The target is a bacterial transcriptional regulator, or possibly one domain of it. Its site is a largely helical surface with adjoining loops, where hydrophobic side chains lie among charged and polar ones.

Target sequence: MADELFKALADSTRRTILDELAERSGQTLFELCTRLSVKHQLRMSRQAVSQHLAVLEQAGLVESRREGRYKYHDLNVGPLQSITERWISPEETEHKS

Starting binder, a nanobody of 119 residues: QVQLQESGGGLVQAGGSLRLSCAASGYTYGANFLGWYRQAPGKEREFVAAINRRGGTFYADSVKGRFTISRDNAKNTVYLQMNSLKPEDTAVYYCAAFFLRGGIIDFYWGQGTQVTVSS

Co-folded model of the target and the binder:
Amino acid sequence: MADELFKALADSTRRTILDELAERSGQTLFELCTRLSVKHQLRMSRQAVSQHLAVLEQAGLVESRREGRYKYHDLNVGPLQSITERWISPEETEHKS
Amino acid sequence: QVQLQESGGGLVQAGGSLRLSCAASGYTYGANFLGWYRQAPGKEREFVAAINRRGGTFYADSVKGRFTISRDNAKNTVYLQMNSLKPEDTAVYYCAAFFLRGGIIDFYWGQGTQVTVSS
Repeated sequence: MADELFKALADSTRRTILDELAERSGQTLFELCTRLSVKHQLRMSRQAVSQHLAVLEQAGLVESRREGRYKYHDLNVGPLQSITERWISPEETEHKS
Repeated sequence: QVQLQESGGGLVQAGGSLRLSCAASGYTYGANFLGWYRQAPGKEREFVAAINRRGGTFYADSVKGRFTISRDNAKNTVYLQMNSLKPEDTAVYYCAAFFLRGGIIDFYWGQGTQVTVSS
């Protein structure tokens, strides 16, 4: 779990995607591709960005939700926050058995 | 501004040991994690070890039991003790600092130090 999380963060494109979602949550794949191209000069196919999003979702850093015909991607820092507070977090507010 | 400088790399025979150091300057005491990644030629940079600000440690499966991460706040330095080194540990090792700031993920790298393990 922690290994997957830290592995997901090793790629600079994935970190850029996370920064964009932190600045503006709830982006579609199209919006994200556009912002990567315009703001970061990262001209990537939709397929390539989608593959990065899948890695981030598998690590728990990105969640997707569908509203109507569109799929939105949101940043989830919960996994990172959980391991930063590992030994002093007495309450299990987001814990699932 | 955060600056990280690695040292301690070199050539060592298999089974040997090395200790890497990372001198940090700027605002590294607020980092949520300090750690080490490595990159072998032709491969993606991979996670090695991390230590959080409360002293909790995390290791990649490939190095558990052989590598130990630690920090010395008085010297503003992070260490990676590498024992029982194998040729597959050969890589450039990068110090990293990682911050969560108001929903923003900041990540800083050092310049890297070469570790070469031969038999």

All structures and binding effects here are computed predictions, not experimental measurements. Numbering runs sequentially along each chain and follows no antibody scheme.

At the start, the binder's Phe33, Tyr37, Phe47, Ala50 and Phe58 gather around target Phe6. Its third binding loop, CDR3, reaches target Leu9, Arg15, Leu80 and Gln81. Each mutant carries one replacement in the binder and is compared with the parent sequence, meaning the best design so far.

For Leu100Tyr, the prediction is that binding stays about level. In CDR3, the leucine rests against target Leu80 and Gln81, whereas the tyrosine only grazes target Val77. The binder shifts, bringing its Ile105 against target Arg15 and its Phe107 against target Ala10. These new contacts may offset the loss, and the parent sequence keeps Leu100.

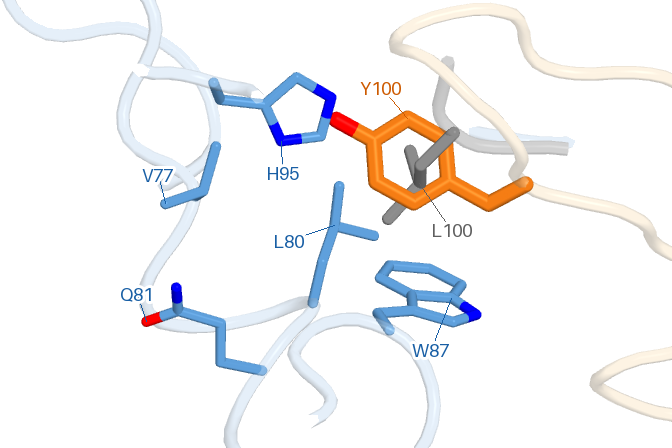
Leu100Tyr is shown with the old side chain in gray, the new one in orange, and target residues, including Val77, Leu80 and Gln81, in blue. Dashes in these pictures mark polar contacts in a single prediction; only those that persist from model to model count as bonds in the text.

The modelled effect of Arg54Gly on target engagement is negligible. The CDR2 arginine lies against target Trp87, while glycine scarcely reaches that residue or its neighbor Ile88. Binder Phe33 also loses contact with target Thr84. The long side chain appears dispensable, but removing it offers no advantage, so Arg54 stays.

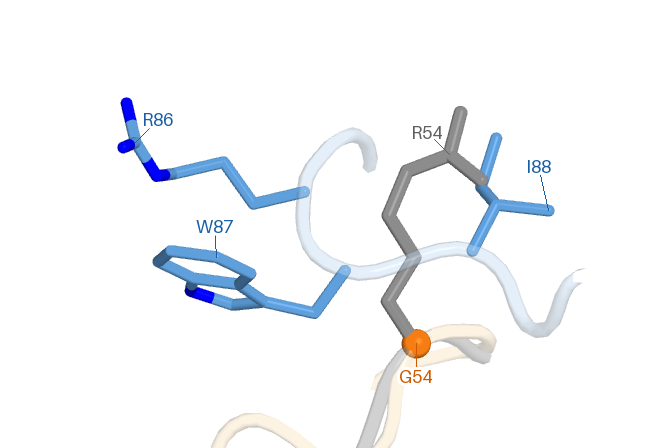
Arg54Gly is shown near target Arg86, Trp87 and Ile88, with the old binder overlaid on the new pose.

Relative to the parent sequence, Gly103Arg is predicted to favor complex formation. This CDR3 glycine only brushes target Ala22 and Leu75. Arginine settles against both and hydrogen-bonds to the backbone of target Leu21 and Ala22. It probably helps in two ways, since its hydrocarbon stem can cover nonpolar surface while its tip donates hydrogen bonds to carbonyl oxygens. Arg103 is carried forward.

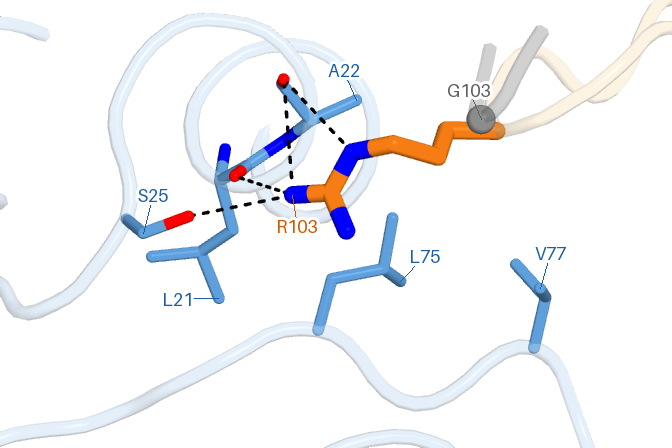
Gly103Arg is shown with target Leu21, Ala22, Ser25, Leu75 and Val77.

As a result of Asp106Thr, the binder gains predicted affinity. Neither aspartate nor threonine makes a lasting contact with the target from this CDR3 position, so the contacts do not explain the gain. Removing a negative charge or changing the loop's preferred shape might contribute. Thr106 joins Arg103 in the parent sequence.

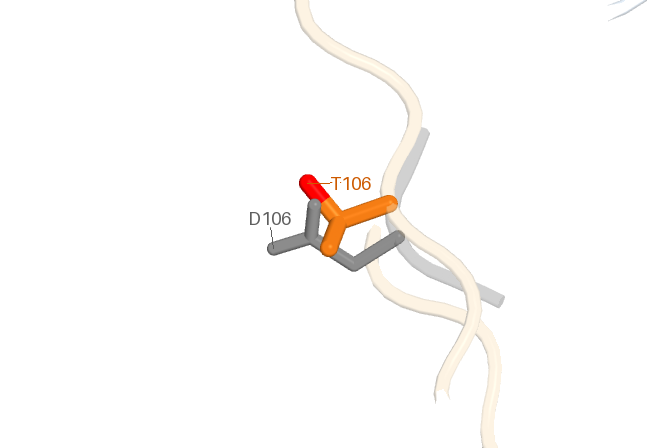
Asp106Thr is shown with no target residue close enough to be drawn.

In the model, the Phe33Tyr mutant engages the target far less strongly than the parent sequence does. The CDR1 phenylalanine nestles among target Phe6, Ile83 and Thr84. Tyrosine keeps these contacts and adds a hydrogen bond to the backbone of target Leu80. A hydroxyl needs room and must shed water to enter a hydrophobic patch, and the new bond may not repay those costs. Phe33 is retained.

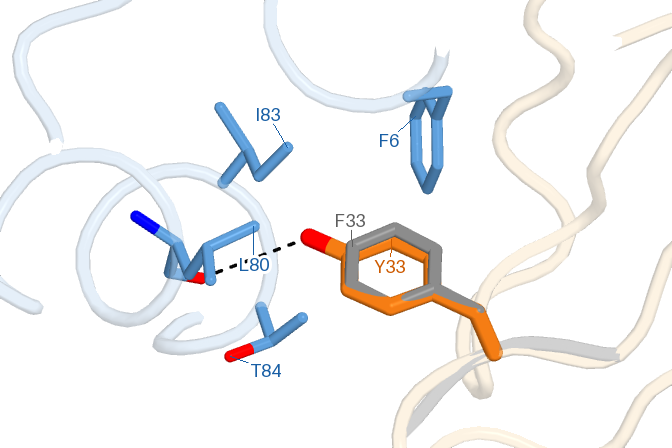
Phe33Tyr is shown among target Phe6, Leu80, Ile83 and Thr84, with the old binder overlaid on the new pose.

With Arg103Gly, the binder is expected to bind far less tightly. The reversion removes the hydrogen bond to the backbone of target Leu21 and leaves only glancing contact with target Ala22, Leu75 and Val77. This suggests that the arginine's contribution to CDR3 still matters with Thr106 present, and Arg103 stays.

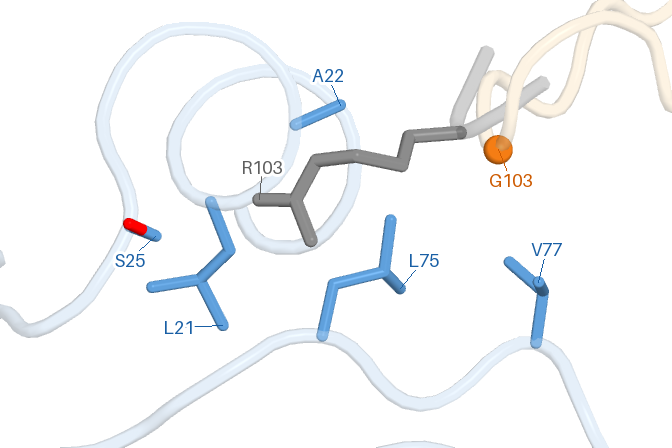
Arg103Gly is shown with target Leu21, Ala22, Ser25, Leu75 and Val77.

For Tyr59Lys, the prediction is essentially unchanged binding. The CDR2 tyrosine hardly reaches target Asp3, and the lysine instead forms a salt bridge with target Glu92. Charge pairs at the edge of an interface compete with water, which may be why this one brings no clear benefit. The replacement is not kept.

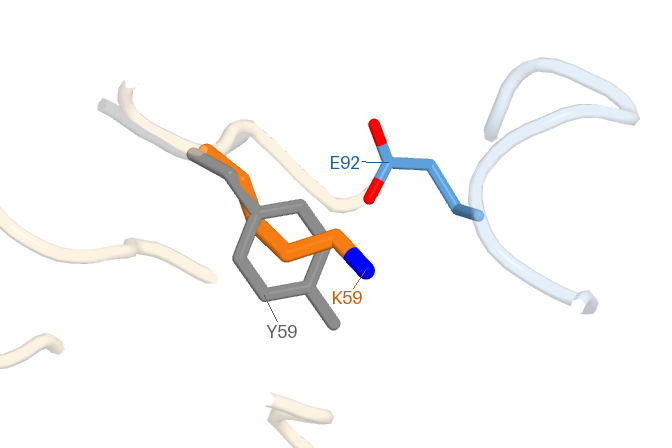
Tyr59Lys is shown with target Glu92.

The computed effect of Asn32Gln is reduced target engagement. Both amide side chains lean on target Thr84 from CDR1, and the mutant also brings binder Ile105 against target Leu18. The contacts offer no clear cause, though the extra methylene of glutamine may fit less comfortably. The parent sequence keeps Asn32.

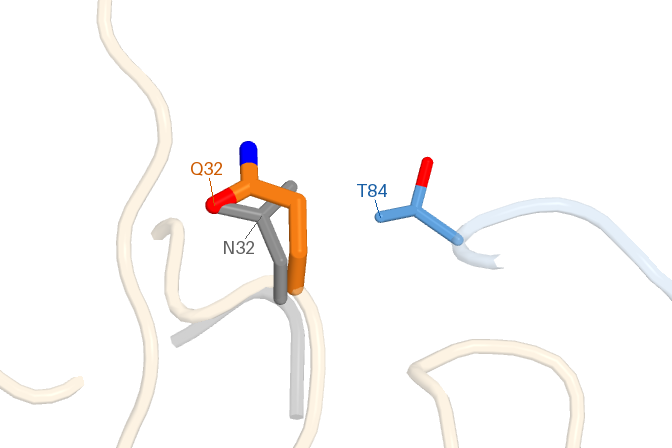
Asn32Gln is shown beside target Thr84.

Relative to the parent sequence, Phe98Gly is predicted to strongly disfavor complex formation. The CDR3 ring covers target Leu9 and Leu80, whereas glycine holds no stable contact. The binder shifts, and its Leu100 meets target Thr84 while its Phe33 and Asn52 lose that residue. Asn52 also gives up its hydrogen bond to the backbone of target Ile83. Removing the side chain probably leaves a gap and loosens the loop, with effects across the interface. The mutant is dropped.

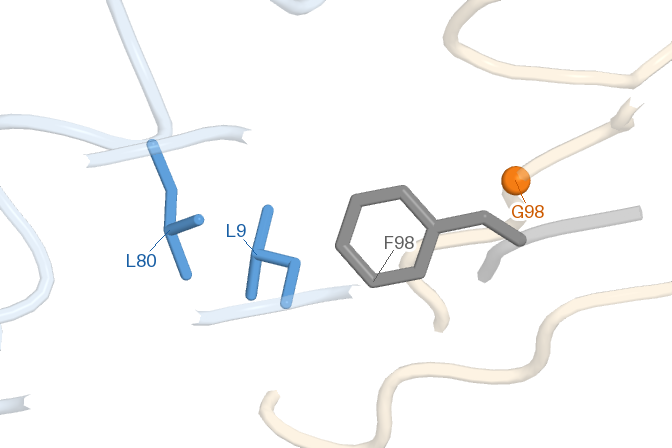
Phe98Gly is shown with target Leu9 and Leu80.

As a result of Arg103Phe, a great deal of predicted affinity is lost. Arginine contacts target Ala22 and Leu75 and bonds to the backbone of target Leu21. The phenyl ring lies on target Val77 instead, and binder Ile105 picks up target Leu18. Bulk alone seems insufficient here, since phenylalanine, like glycine, lacks a long reach ending in a hydrogen-bond donor. Arg103 remains.

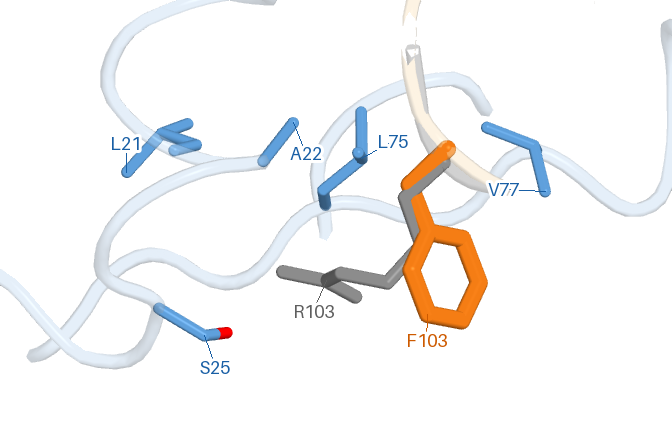
Arg103Phe is shown with target Leu21, Ala22, Ser25, Leu75 and Val77.

The Phe58Lys mutant is modelled to engage the target much more weakly than the parent sequence. The CDR2 phenylalanine sits against target Ala2, Phe6 and Ile83, and lysine keeps the first two but trades Ile83 for Trp87. Binder Asn52 loses a hydrogen bond to the backbone of target Arg86, although it gains contact with target Trp87, as binder Ile105 does with target Leu18. A flexible, charged chain is probably a poor substitute for a flat ring on this nonpolar surface. Phe58 stays.

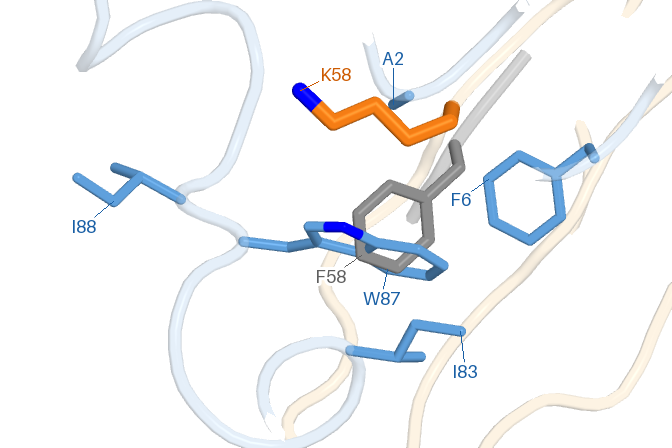
Phe58Lys is shown with target Ala2, Phe6, Ile83, Trp87 and Ile88.

With Phe98Leu, the binder is expected to bind more tightly. Where phenylalanine presses on target Leu9 and Leu80, leucine only skims them and target Phe6, but binder Phe33 now reaches target Leu80. Read alongside the glycine mutant, this suggests that position 98 needs some hydrophobic volume, and that a moderate amount lets its neighbors settle better. Leu98 enters the parent sequence.

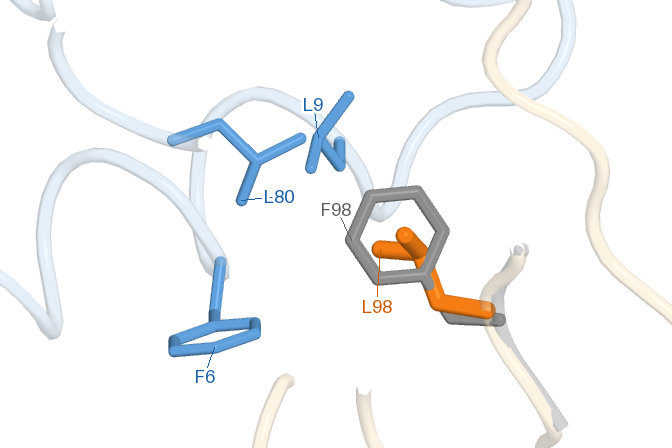
Phe98Leu is shown with target Phe6, Leu9 and Leu80.

For Phe107Asp, the prediction is that binding goes down. The CDR3 ring lies against target Leu9 and Arg15. Aspartate stays against Arg15 and forms a salt bridge with it, but target Leu9 loses contact with both this position and binder Ile105. Binder Leu98 does close in on target Leu80, yet the hydrophobic cover over Leu9 appears to be worth more than these gains. Phe107 is retained.

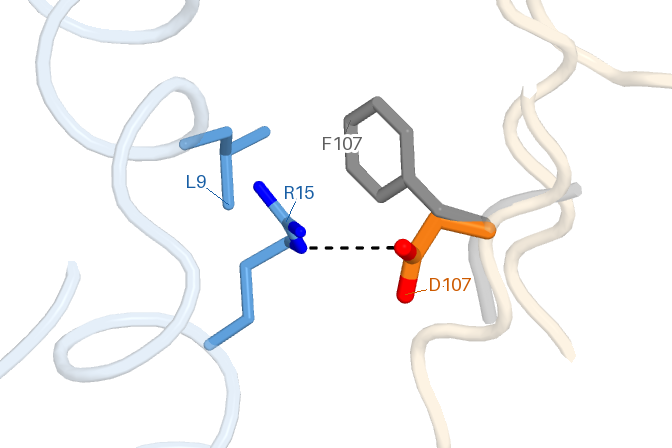
Phe107Asp is shown with target Leu9 and Arg15.

The modelled effect of Asn52Tyr is a large reduction in target engagement. The CDR2 asparagine touches target Thr84 and hydrogen-bonds to the backbone of target Ile83 and Arg86. Tyrosine instead lies against target Ile83, Trp87 and Ile88 and bonds to the Trp87 backbone. Packing is also lost between binder Arg54 and target Glu85, and between binder Ile105 and target Leu9. The compact amide probably matches the end of this target helix in a way the large ring cannot, and Asn52 stays.

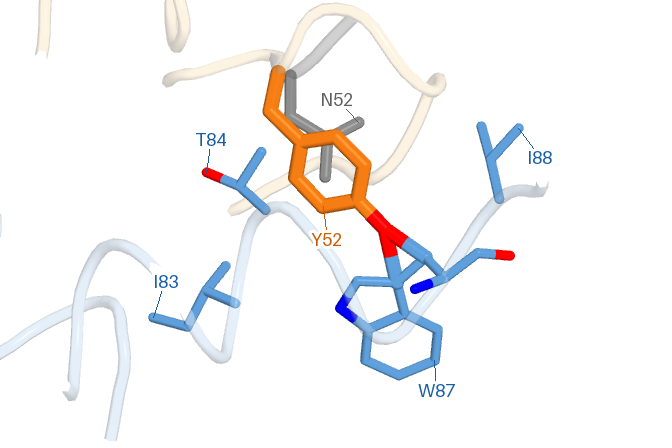
Asn52Tyr is shown with target Ile83, Thr84, Trp87 and Ile88, with the old binder overlaid on the new pose.

Relative to the parent sequence, Arg54Leu seems to leave predicted complex formation about the same. In the current parent sequence, the arginine rests on target Glu85 and forms a salt bridge with it. Leucine makes only faint contact with target Glu85, Arg86 and Trp87, and binder Trp109 parts from target Arg15. As with glycine, the position appears tolerant, and the replacement is not adopted.

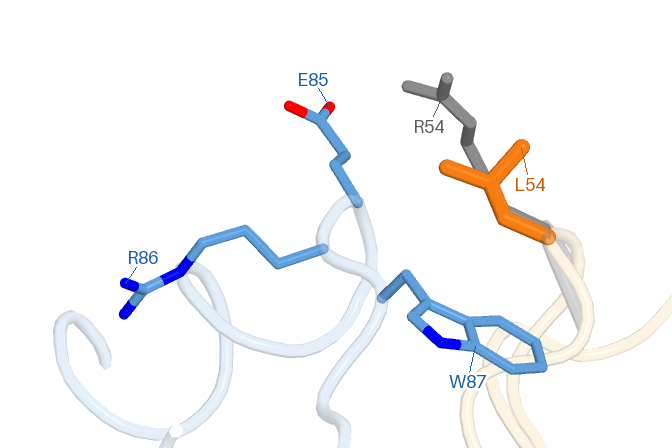
Arg54Leu is shown with target Glu85, Arg86 and Trp87.

The Phe33Tyr mutant, now made with Leu98 present, is computed to engage the target less strongly than the parent sequence. Both rings contact target Phe6, Leu80, Ile83 and Thr84. Tyrosine adds hydrogen bonds to the backbone of target Leu80 and Thr84 and to the Thr84 side chain, while binder Arg103 loses its bond to the backbone of target Ala22. The penalty is smaller than before, perhaps because the hydroxyl is better satisfied, but Phe33 is again kept.

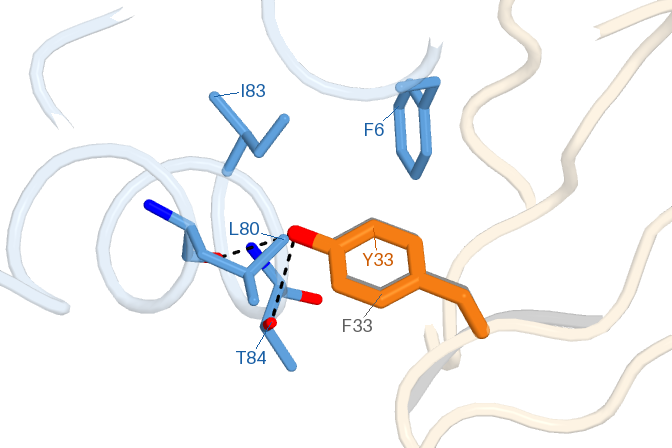
Phe33Tyr is shown with target Phe6, Leu80, Ile83 and Thr84.

The best design overall combines Phe98Leu, Gly103Arg and Asp106Thr, all in CDR3. It is predicted to bind far better than the starting nanobody, and its interface is modelled with confidence.

Final sequence: QVQLQESGGGLVQAGGSLRLSCAASGYTYGANFLGWYRQAPGKEREFVAAINRRGGTFYADSVKGRFTISRDNAKNTVYLQMNSLKPEDTAVYYCAALFLRGRIITFYWGQGTQVTVSS

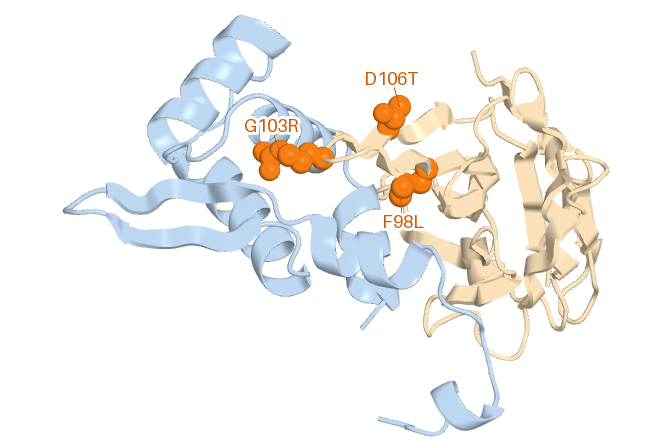
The whole final complex is shown with the target in pale blue, the binder in pale orange, and the side chains that differ from the start as orange spheres.

Against this target, the predictions favor a hydrophobic center covering target Phe6, Leu9, Leu80 and Ile83. The binder supplies it with phenylalanine at positions 33, 58 and 107, and with leucine at 98, where a medium-sized side chain does better than a ring or none. Framework Tyr37, Phe47 and Trp109 also contact the target, although no mutant tests them.

Around that center, the predictions favor polar side chains that reach the target's backbone: a short asparagine at binder position 52 and a long arginine at 103. They also prefer asparagine to glutamine at 32 and threonine to aspartate at 106, for reasons the contacts leave open. Binder positions 54, 59 and 100 tolerate the replacements tried.

The changes to avoid in the binder are a hydroxyl on the ring at 33, lysine at 58, aspartate at 107, glycine at 98 or 103, and an aromatic ring in place of the hydrogen-bonding side chain at 52 or 103. An added hydrogen bond or salt bridge does not by itself improve predicted binding, so it has to be weighed against the packing it disturbs and the water it displaces.